# Tuning a minibinder against a DUF1642 domain-containing protein

The starting design is an 88-residue minibinder that rests its sheet and helix against a helix of its target, a DUF1642 domain-containing protein. The structures and binding effects described here all come from computation, with none measured experimentally.

Target sequence: MKEIEELKDRLRNEMVTRMDDSDIVDILTVLQRVEEEIDDWKQSHDKVARALEKSERDHKETMDLLHDTSKSQVQRIEVAELILNLFEVGKKYKIITFDTDYGYTEQKCFVKGKTEERLLLDIYEPFETKGCWIHWTELDAIKEIE

Starting design: NNNKSKIIKIKFTEEDGKEYFDAFLMDEDEDNEENALIAIRLIMDPKSDLIRVEIDVEGEEFVFDLMPKAAFEMLGEVLAVMKKIMSQ

Predicted structure:
């Protein structure tokens, strides 16, 4: 009978083409895992990207600070040399020095030598001290007293 | 001996990332730096290519914006004048 053979052919075709419901569940489970891994990767990537941007900003700020500091140090040495040119080796001066612990101190001294930033002094008032080194930043006032 | 003794006062300060150097030629007994015979200030800003030099000589004010070499040469010249007057 033609109708019975047509039914058998449809049933044979369904057996071949029909995906098993357990295979569909397995595929959906794998797809869900893949989505979770992609989201985890995106979160990790975003964290690294933000950390890199911060590191780049911090590096630039550090390099700018180093440049500014180096320029200031060179200019301080120029000023120091000009200040120490006020002193002649072998002459007497009255100086006022400032120290954070002792405050202002008036001293009479004889200049023994100088470097770029320091004076070598013999102090004879108020107390005698030979071979005293003074940094230019300790100077507050200078008077020649020969 | 009728002349008052002169003294050179110096200051080096830092404010808002700028450095200020001041020198004052004044009478030894004077407490107010505004009464200095000669005052010079250098304003050194590491973010600027120029140094501002401010000079006051007996109340006459001079202001320059100079390249560092020129600014330090001017400071040296003014300090040399101060030293000469101090030694009189």
């Amino acid at each position: 009978m033609k109708e019975i053979e047509e039914l058998k052919d449809r049933l044979r075709n369904e057996m071949v083409t029909r995906m098993d419901d357990s295979d569909i569940v397995d595929i959906l489970t794998v797809l869900q895992r893949v989505e979770e891994e992609i989201d985890d990767w995106k979160q990790s990537h975003d964290k690294v990207a933000r950390a890199l941007e911060k590191s780049e900003r911090d590096h630039k700020e550090t390099m700018d600070l180093l440049h500014d500091t180096s320029k200031s140090q060179v200019q301080r040495i120029e000023v120091a040399e000009l200040i120490l040119n006020l002193f002649e080796v072998g002459k007497k001066y009255k100086i006022i020095t400032f120290d954070t612990d002792y405050g202002y101190t008036e001293q009479k001294c004889f200049v023994k030598g100088k470097t770029e930033e320091r004076l070598l002094l013999d102090i004879y008032e108020p107390f005698e001290t030979k071979g005293c080194w003074i940094h230019w930043t300790e100077l507050d006032a200078i008077k020649e007293i020969e | 001996n009728n002349n008052k003794s002169k003294i050179i006062k110096i200051k080096f300060t830092e404010e808002d990332g700028k450095e200020y150097f001041d020198a004052f030629l004044m009478d030894e007994d004077e407490d107010n730096e505004e009464n200095a015979l000669i005052a010079i200030r250098l304003i050194m800003d590491p973010k600027s290519d120029l140094i501002r030099v401010e000079i006051d000589v007996e109340g006459e004010e001079f202001v320059f914006d100079l390249m560092p070499k020129a600014a330090f040469e001017m400071l040296g010249e003014v300090l040399a004048v101060m030293k000469k007057i101090m030694s009189q």

The binder's first strand forms backbone hydrogen bonds from Ile8 and Ile10 to target Ile142 and Asp140. Binder Phe21, Met44, Phe72, Leu75 and Leu79 cover a hydrophobic patch made by target Val79, Leu82 and Ile83. Salt bridges surround it, joining binder Glu19, Lys47 and Lys83 to target Arg76, Asp68 and Glu88, respectively. Every mutation below is in the binder, and each mutant is built on and compared with the best design so far.

## p.Phe12Trp, p.Phe72Tyr and p.Gly76Ala

This mutant is predicted to bind more weakly. On the binder's helix, Tyr72 loses the phenylalanine's contacts with target Val79 and Leu82, perhaps because its hydroxyl prefers polar surroundings. Binder Trp12 and Ala76 reach those two residues, apparently without compensating.

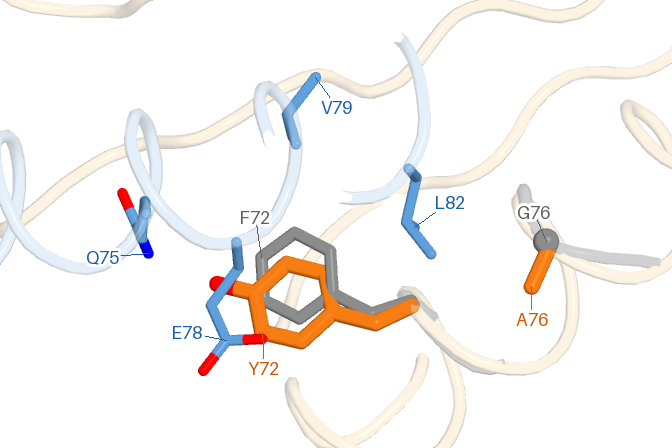
Mutations p.Phe72Tyr and p.Gly76Ala near target Val79 and Leu82, with old side chains gray, new ones orange and target residues blue. Each close-up shows one of several predicted models, with close polar atoms joined by dashes; the discussion ignores those that don't recur across predictions.

## p.Lys47Asp, p.Phe72Leu and p.Gly76Ser

The combination is computed to be strongly unfavorable. Reversing the charge at binder loop position 47 removes the salt bridge to target Asp68. Binder Leu72 touches only target Glu78, and binder Met44 leaves target Gln75 and Val79, so lost charge pairing and thinner packing may both contribute.

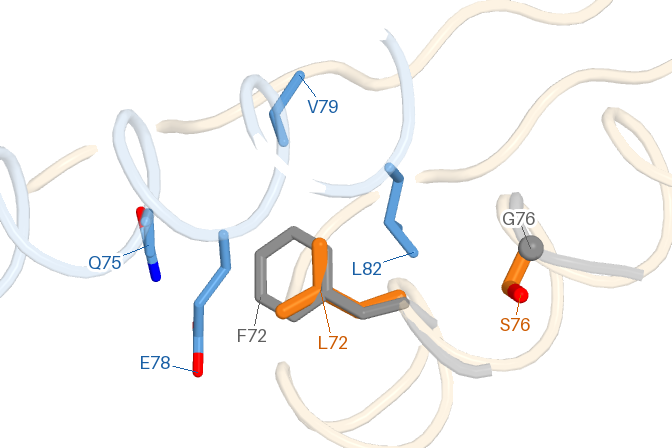
Mutations p.Phe72Leu and p.Gly76Ser beside target Glu78, Val79 and Leu82.

## p.Lys9Arg and p.Ala23Ile

Together these are predicted to boost binding, and both are carried forward. On the binder's second strand, Ile23 reaches target Ile83, where alanine made no lasting contact, plausibly burying more hydrophobic surface. Binder Arg9 only grazes the target, as lysine did. Elsewhere, binder Glu14 gains a salt bridge to target Arg76.

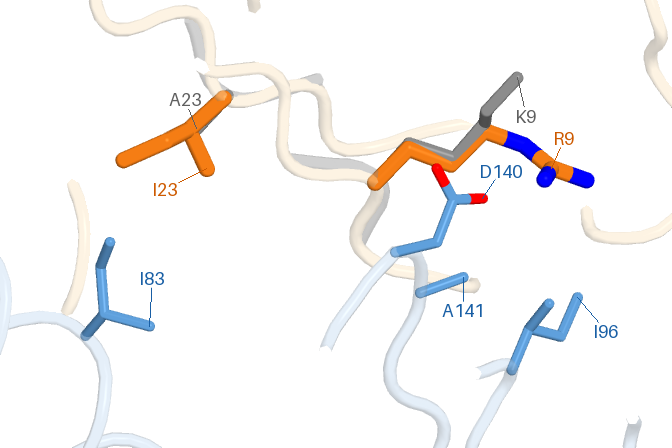
Mutations p.Lys9Arg and p.Ala23Ile with target Ile83, Ile96, Asp140 and Ala141.

## p.Pro46Asp, p.Lys47Asn and p.Ser48Glu

The rewritten binder loop is inferior by the score. It gives up two backbone hydrogen bonds to target Lys71 and the salt bridge to target Asp68. An acidic loop is probably a poor neighbor for that aspartate, and removing proline may loosen its shape.

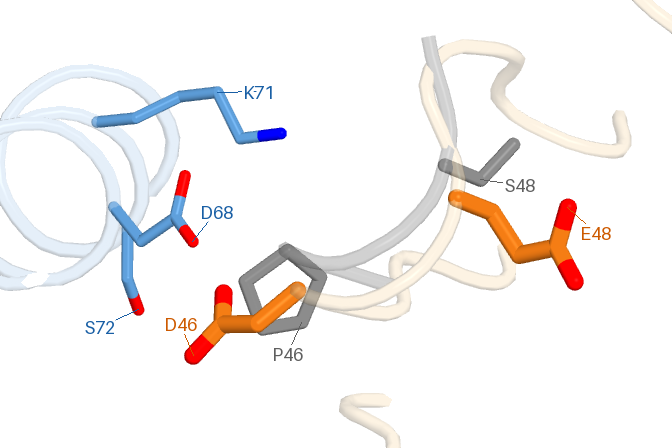
Mutations p.Pro46Asp and p.Ser48Glu near target Asp68, Lys71 and Ser72.

## p.Glu14Lys and p.Glu19Lys

This mutant is predicted to bind much more weakly. Both binder glutamates formed salt bridges with target Arg76, which lysines would tend to repel. Binder Lys14 now has no stable partner, while Lys19 makes only a hydrogen bond to target Ser72.

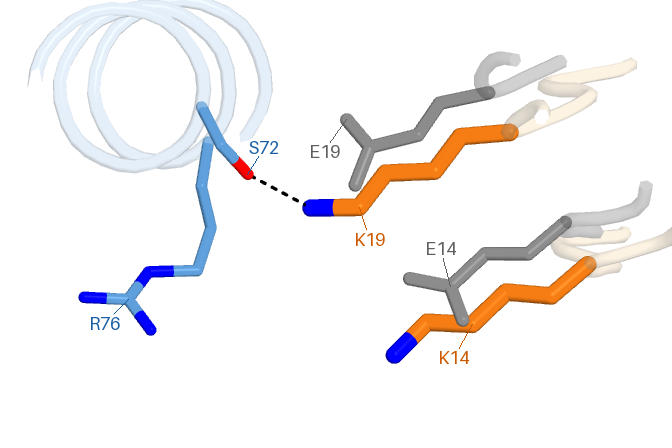
Mutations p.Glu14Lys and p.Glu19Lys with target Ser72 and Arg76.

## p.Ile8Leu, p.Glu19Asp and p.Glu28Arg

These three are computed to be favorable and join the best design so far. In a binder loop, Arg28 trades the glutamate's salt bridges to target Lys94 and Lys143 for one to target Glu144, plus a hydrogen bond to the backbone of target Lys143. The shorter binder Asp19 still pairs with target Arg76, and binder Leu8 keeps the backbone bond to target Ile142. No single mutation can be given the credit.

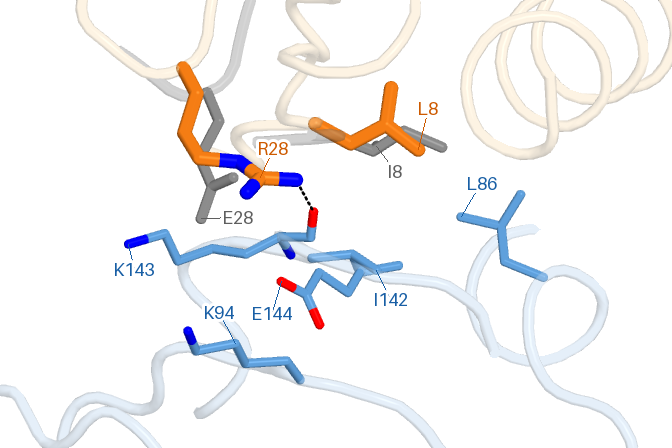
Mutations p.Ile8Leu and p.Glu28Arg with target Leu86, Lys94, Ile142, Lys143 and Glu144.

## p.Asn2Ser, p.Pro68Ile and p.Phe72Leu

Predicted to bind more tightly, this mutant becomes the best design so far. Binder Leu72 now lies against target Glu78, Val79 and Leu82, a fuller fit than leucine achieved earlier, suggesting that its surroundings matter. Binder Ile68 only brushes the target and Ser2 stays clear, so the contacts do not readily explain the gain.

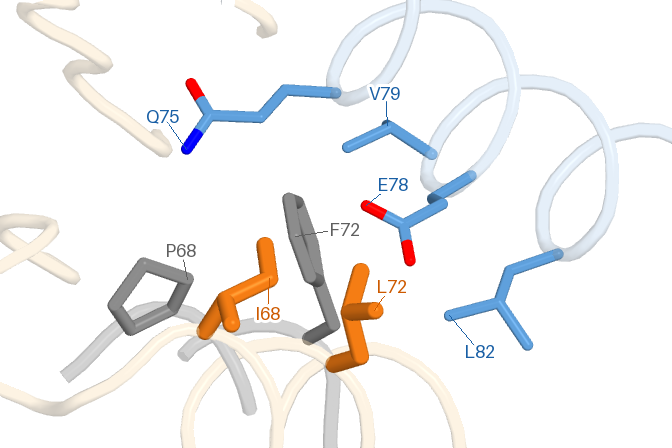
Mutations p.Pro68Ile and p.Phe72Leu beside target Gln75, Glu78, Val79 and Leu82.

## p.Met44Ser, p.Lys47Thr and p.Leu72Val

These smaller side chains are predicted to diminish binding sharply. Binder Ser44 hydrogen-bonds to target Gln75, but neither it nor binder Val72 covers target Val79, probably leaving hydrophobic surface less well buried. Binder Thr47 cannot replace the salt bridge to target Asp68.

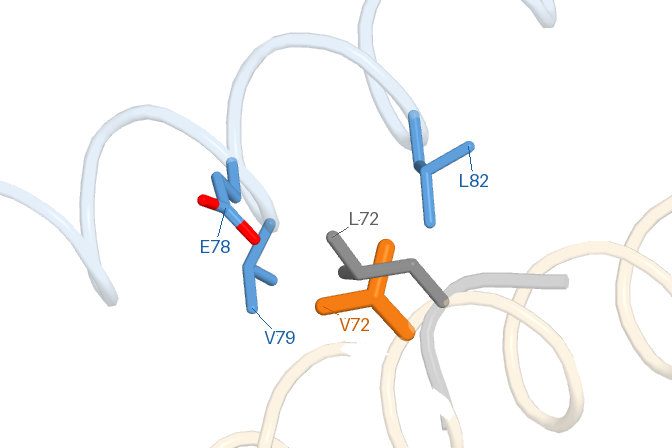
Mutation p.Leu72Val with target Glu78, Val79 and Leu82.

## p.Arg28Leu, p.Met44Val and p.Leu72Ile

By the score, this mutant is inferior. Binder Ile72 keeps all of leucine's partners, so the cost more likely lies elsewhere. Binder Leu28 still touches target Lys143 but cannot make arginine's polar bonds, and binder Val44 falls short of target Val79.

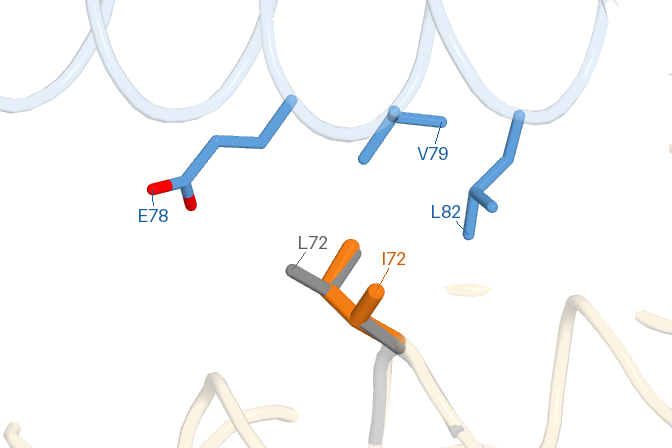
Mutation p.Leu72Ile beside target Glu78, Val79 and Leu82.

## p.Leu8Glu, p.Lys83Arg and p.Met86Arg

The set is computed to be highly unfavorable, and it yields no reliable model of the complex. Binder Leu8 had rested on target Leu86, and binder Met86 on target Ile142 and Ile145. Placing charges against these hydrophobic residues is a plausible cause.

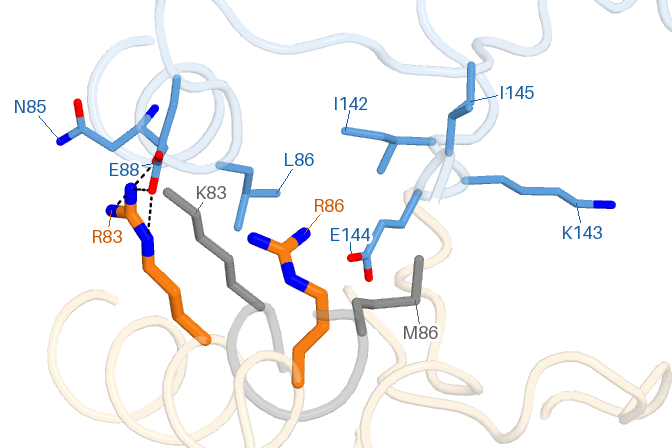
Mutations p.Lys83Arg and p.Met86Arg with target Leu86, Glu88, Ile142 and Ile145.

## p.Asp19Glu, p.Phe21Leu and p.Arg28Glu

Much weaker binding is predicted here. The ring of binder Phe21 spanned target Arg76, Val79, Ile83 and Trp136, whereas leucine retains only the tryptophan. Both salt bridges to target Arg76 also disappear. Since earlier designs accommodated glutamate at binder positions 19 and 28, the missing ring is the leading suspect.

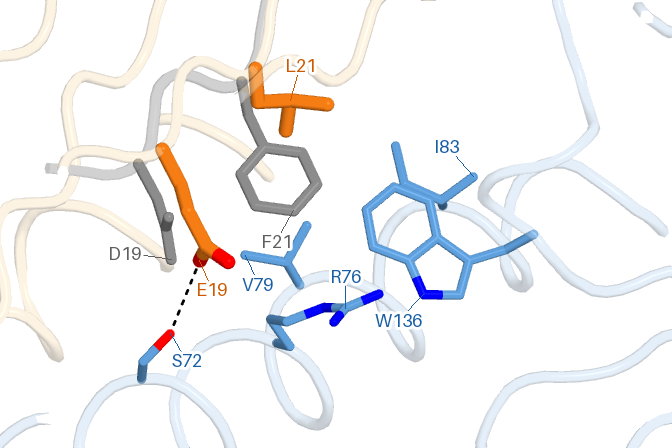
Mutations p.Asp19Glu and p.Phe21Leu among target Arg76, Val79, Ile83 and Trp136.

## p.Leu8Ile, p.Arg28Glu and p.Ile68Glu

Predicted binding is essentially unchanged, and the mutations are not kept. Binder Ile8 preserves leucine's contacts, while Glu28 recovers its salt bridges to target Lys94 and Lys143. Binder Glu68 sits near the like-charged target Glu78, but any repulsion appears small or offset.

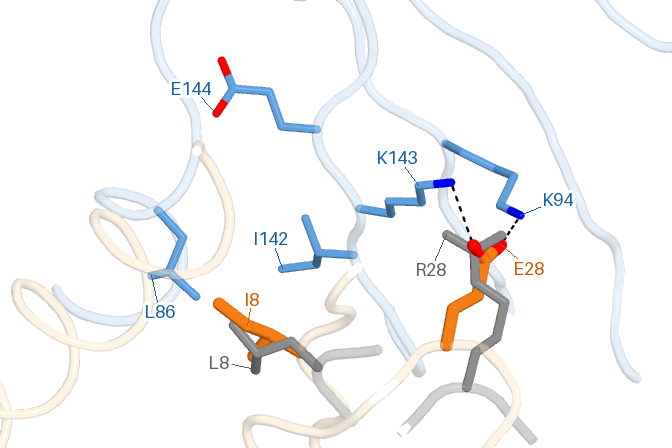
Mutations p.Leu8Ile and p.Arg28Glu near target Leu86, Lys94, Ile142 and Lys143.

## p.Arg9Asn, p.Ile68Asn and p.Lys83Ile

This mutant is far inferior by the score. Binder Ile83 touches target Leu86 and Ile145 but forfeits the salt bridge to target Glu88. Binder Leu8, Phe21 and Leu72 also lose packing, which a new hydrogen bond from binder Asn68 to target Glu78 seemingly cannot repay.

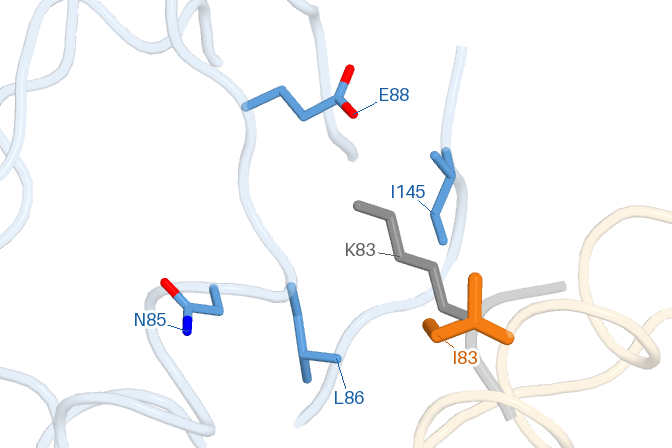
Mutation p.Lys83Ile with target Leu86, Glu88 and Ile145.

## p.Leu79Arg, p.Lys83Arg and p.Met86Val

These helix mutations are predicted to diminish binding greatly, leaving the binder's placement uncertain. Binder Leu79 had nestled among target Leu82, Ile83 and Leu86, where a buried arginine would probably be costly. The other two mutations may share the blame.

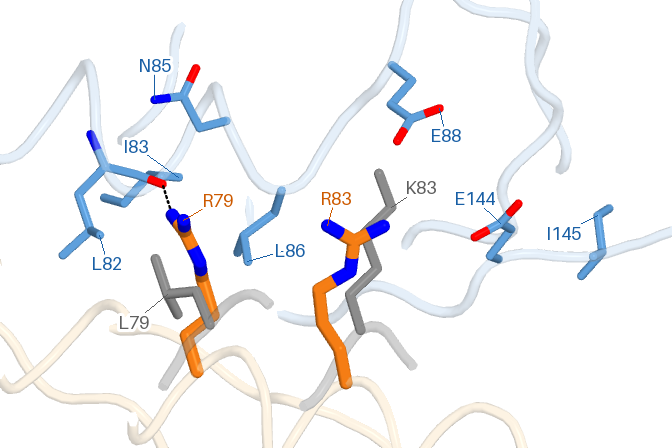
Mutations p.Leu79Arg and p.Lys83Arg with target Leu82, Ile83, Leu86 and Glu88.

## p.Ile10Glu, p.Asp19Gln and p.Leu72Trp

The mutant is predicted to bind far more weakly, and no dependable bound arrangement emerges. Judging from the old contacts, binder Glu10 would put a charge against target Ile83, and binder Gln19 would give up the salt bridge to target Arg76. Bulky binder Trp72 might also crowd the target helix.

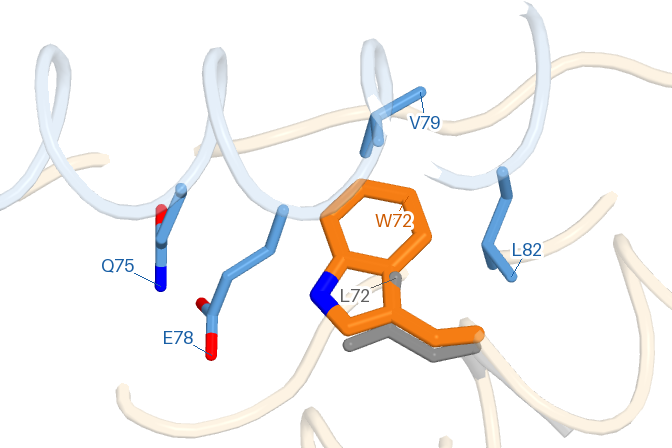
Mutation p.Leu72Trp overlaid on the earlier design's pose, near target Glu78, Val79 and Leu82.

## p.Lys47Tyr and p.Met86Tyr

The two tyrosines are computed to be very unfavorable. Binder Tyr47 loses the salt bridge to target Asp68. Binder Tyr86 meets target Glu144 in place of Ile142, Lys143 and Ile145, suggesting that a rigid ring cannot settle where flexible methionine does.

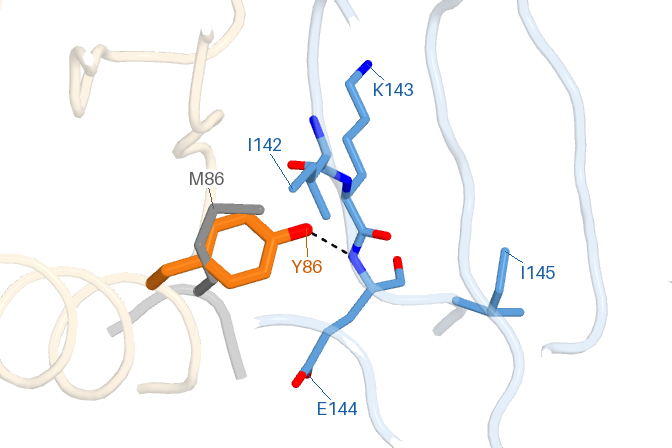
Mutation p.Met86Tyr beside target Ile142, Lys143, Glu144 and Ile145.

## p.Ile7Val, p.Ile10Val and p.Ile51Leu

These conservative mutations prove far inferior by the score. On the binder's first strand, Val7 loses target Ala141 and Val10 loses target Leu139, although the backbone bond to target Asp140 survives. Binder Arg28 also lets go of target Lys143 and Glu144, so small trims may have wider effects. Binder position 51 remains peripheral.

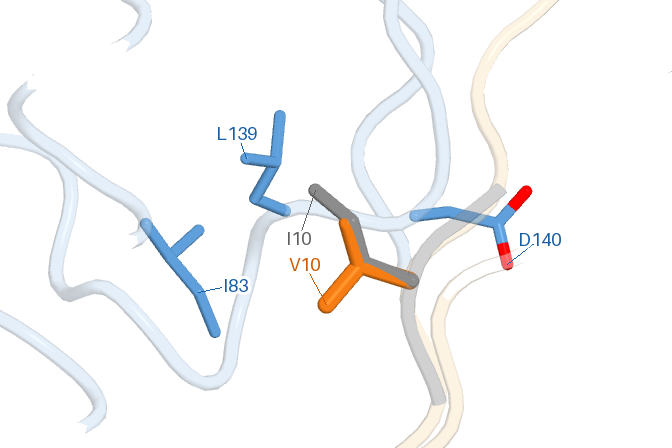
Mutation p.Ile10Val with target Ile83, Leu139 and Asp140.

## p.Leu8Ile and p.Phe12Leu

This pair is predicted to diminish binding. Binder Ile8 keeps leucine's contacts, while Leu12 holds target Trp136 but loses target Arg76. A flat aromatic ring often packs well against arginine, making its removal the likelier cause.

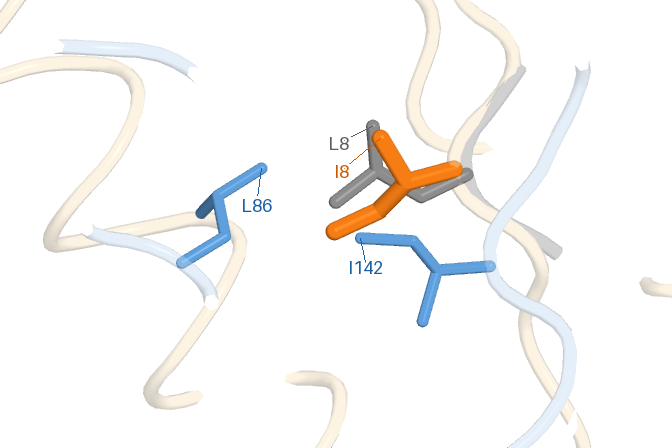
Mutation p.Leu8Ile beside target Leu86 and Ile142.

## The best design overall

The best design carries p.Asn2Ser, p.Ile8Leu, p.Lys9Arg, p.Glu19Asp, p.Ala23Ile, p.Glu28Arg, p.Pro68Ile and p.Phe72Leu. It is far superior to the start by the score, and its interface is predicted with confidence.

Final sequence: NSNKSKILRIKFTEEDGKDYFDIFLMDRDEDNEENALIAIRLIMDPKSDLIRVEIDVEGEEFVFDLMIKAALEMLGEVLAVMKKIMSQ

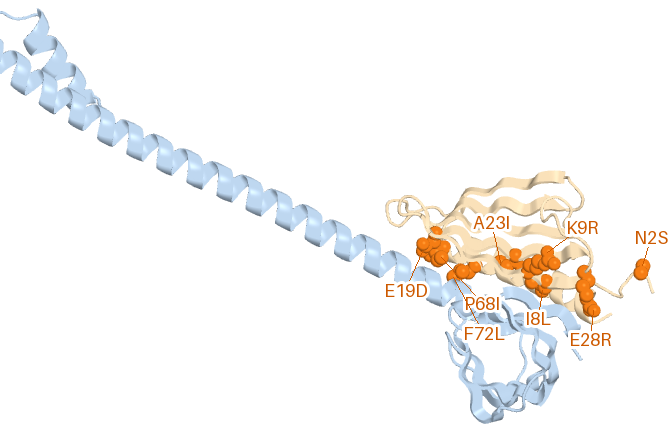
The final complex, with the target pale blue, the binder pale orange and side chains that differ from the start as orange spheres.

## What this target wants

Because mutations came in groups, preferences at single positions are inferences. The predictions favor a binder strand whose backbone pairs with target Asp140 and Ile142, with isoleucine at binder positions 7 and 10 and leucine or isoleucine at 8. They also favor hydrophobic cover for the target helix from binder Phe21, Met44, Leu72 and Leu79, with binder Met86 against target Ile142 and Ile145.

Around target Arg76, the favored binder offers aromatic rings at 12 and 21 and acids at 14 and 19. It keeps Lys47 and Lys83 opposite target Asp68 and Glu88, and its loop backbone bonded to target Lys71. Binder position 28 finds partners as either arginine or glutamate.

The predictions argue against shortening the main packing side chains, removing the surrounding salt bridges, or placing charges at binder positions 8, 10, 79 and 86.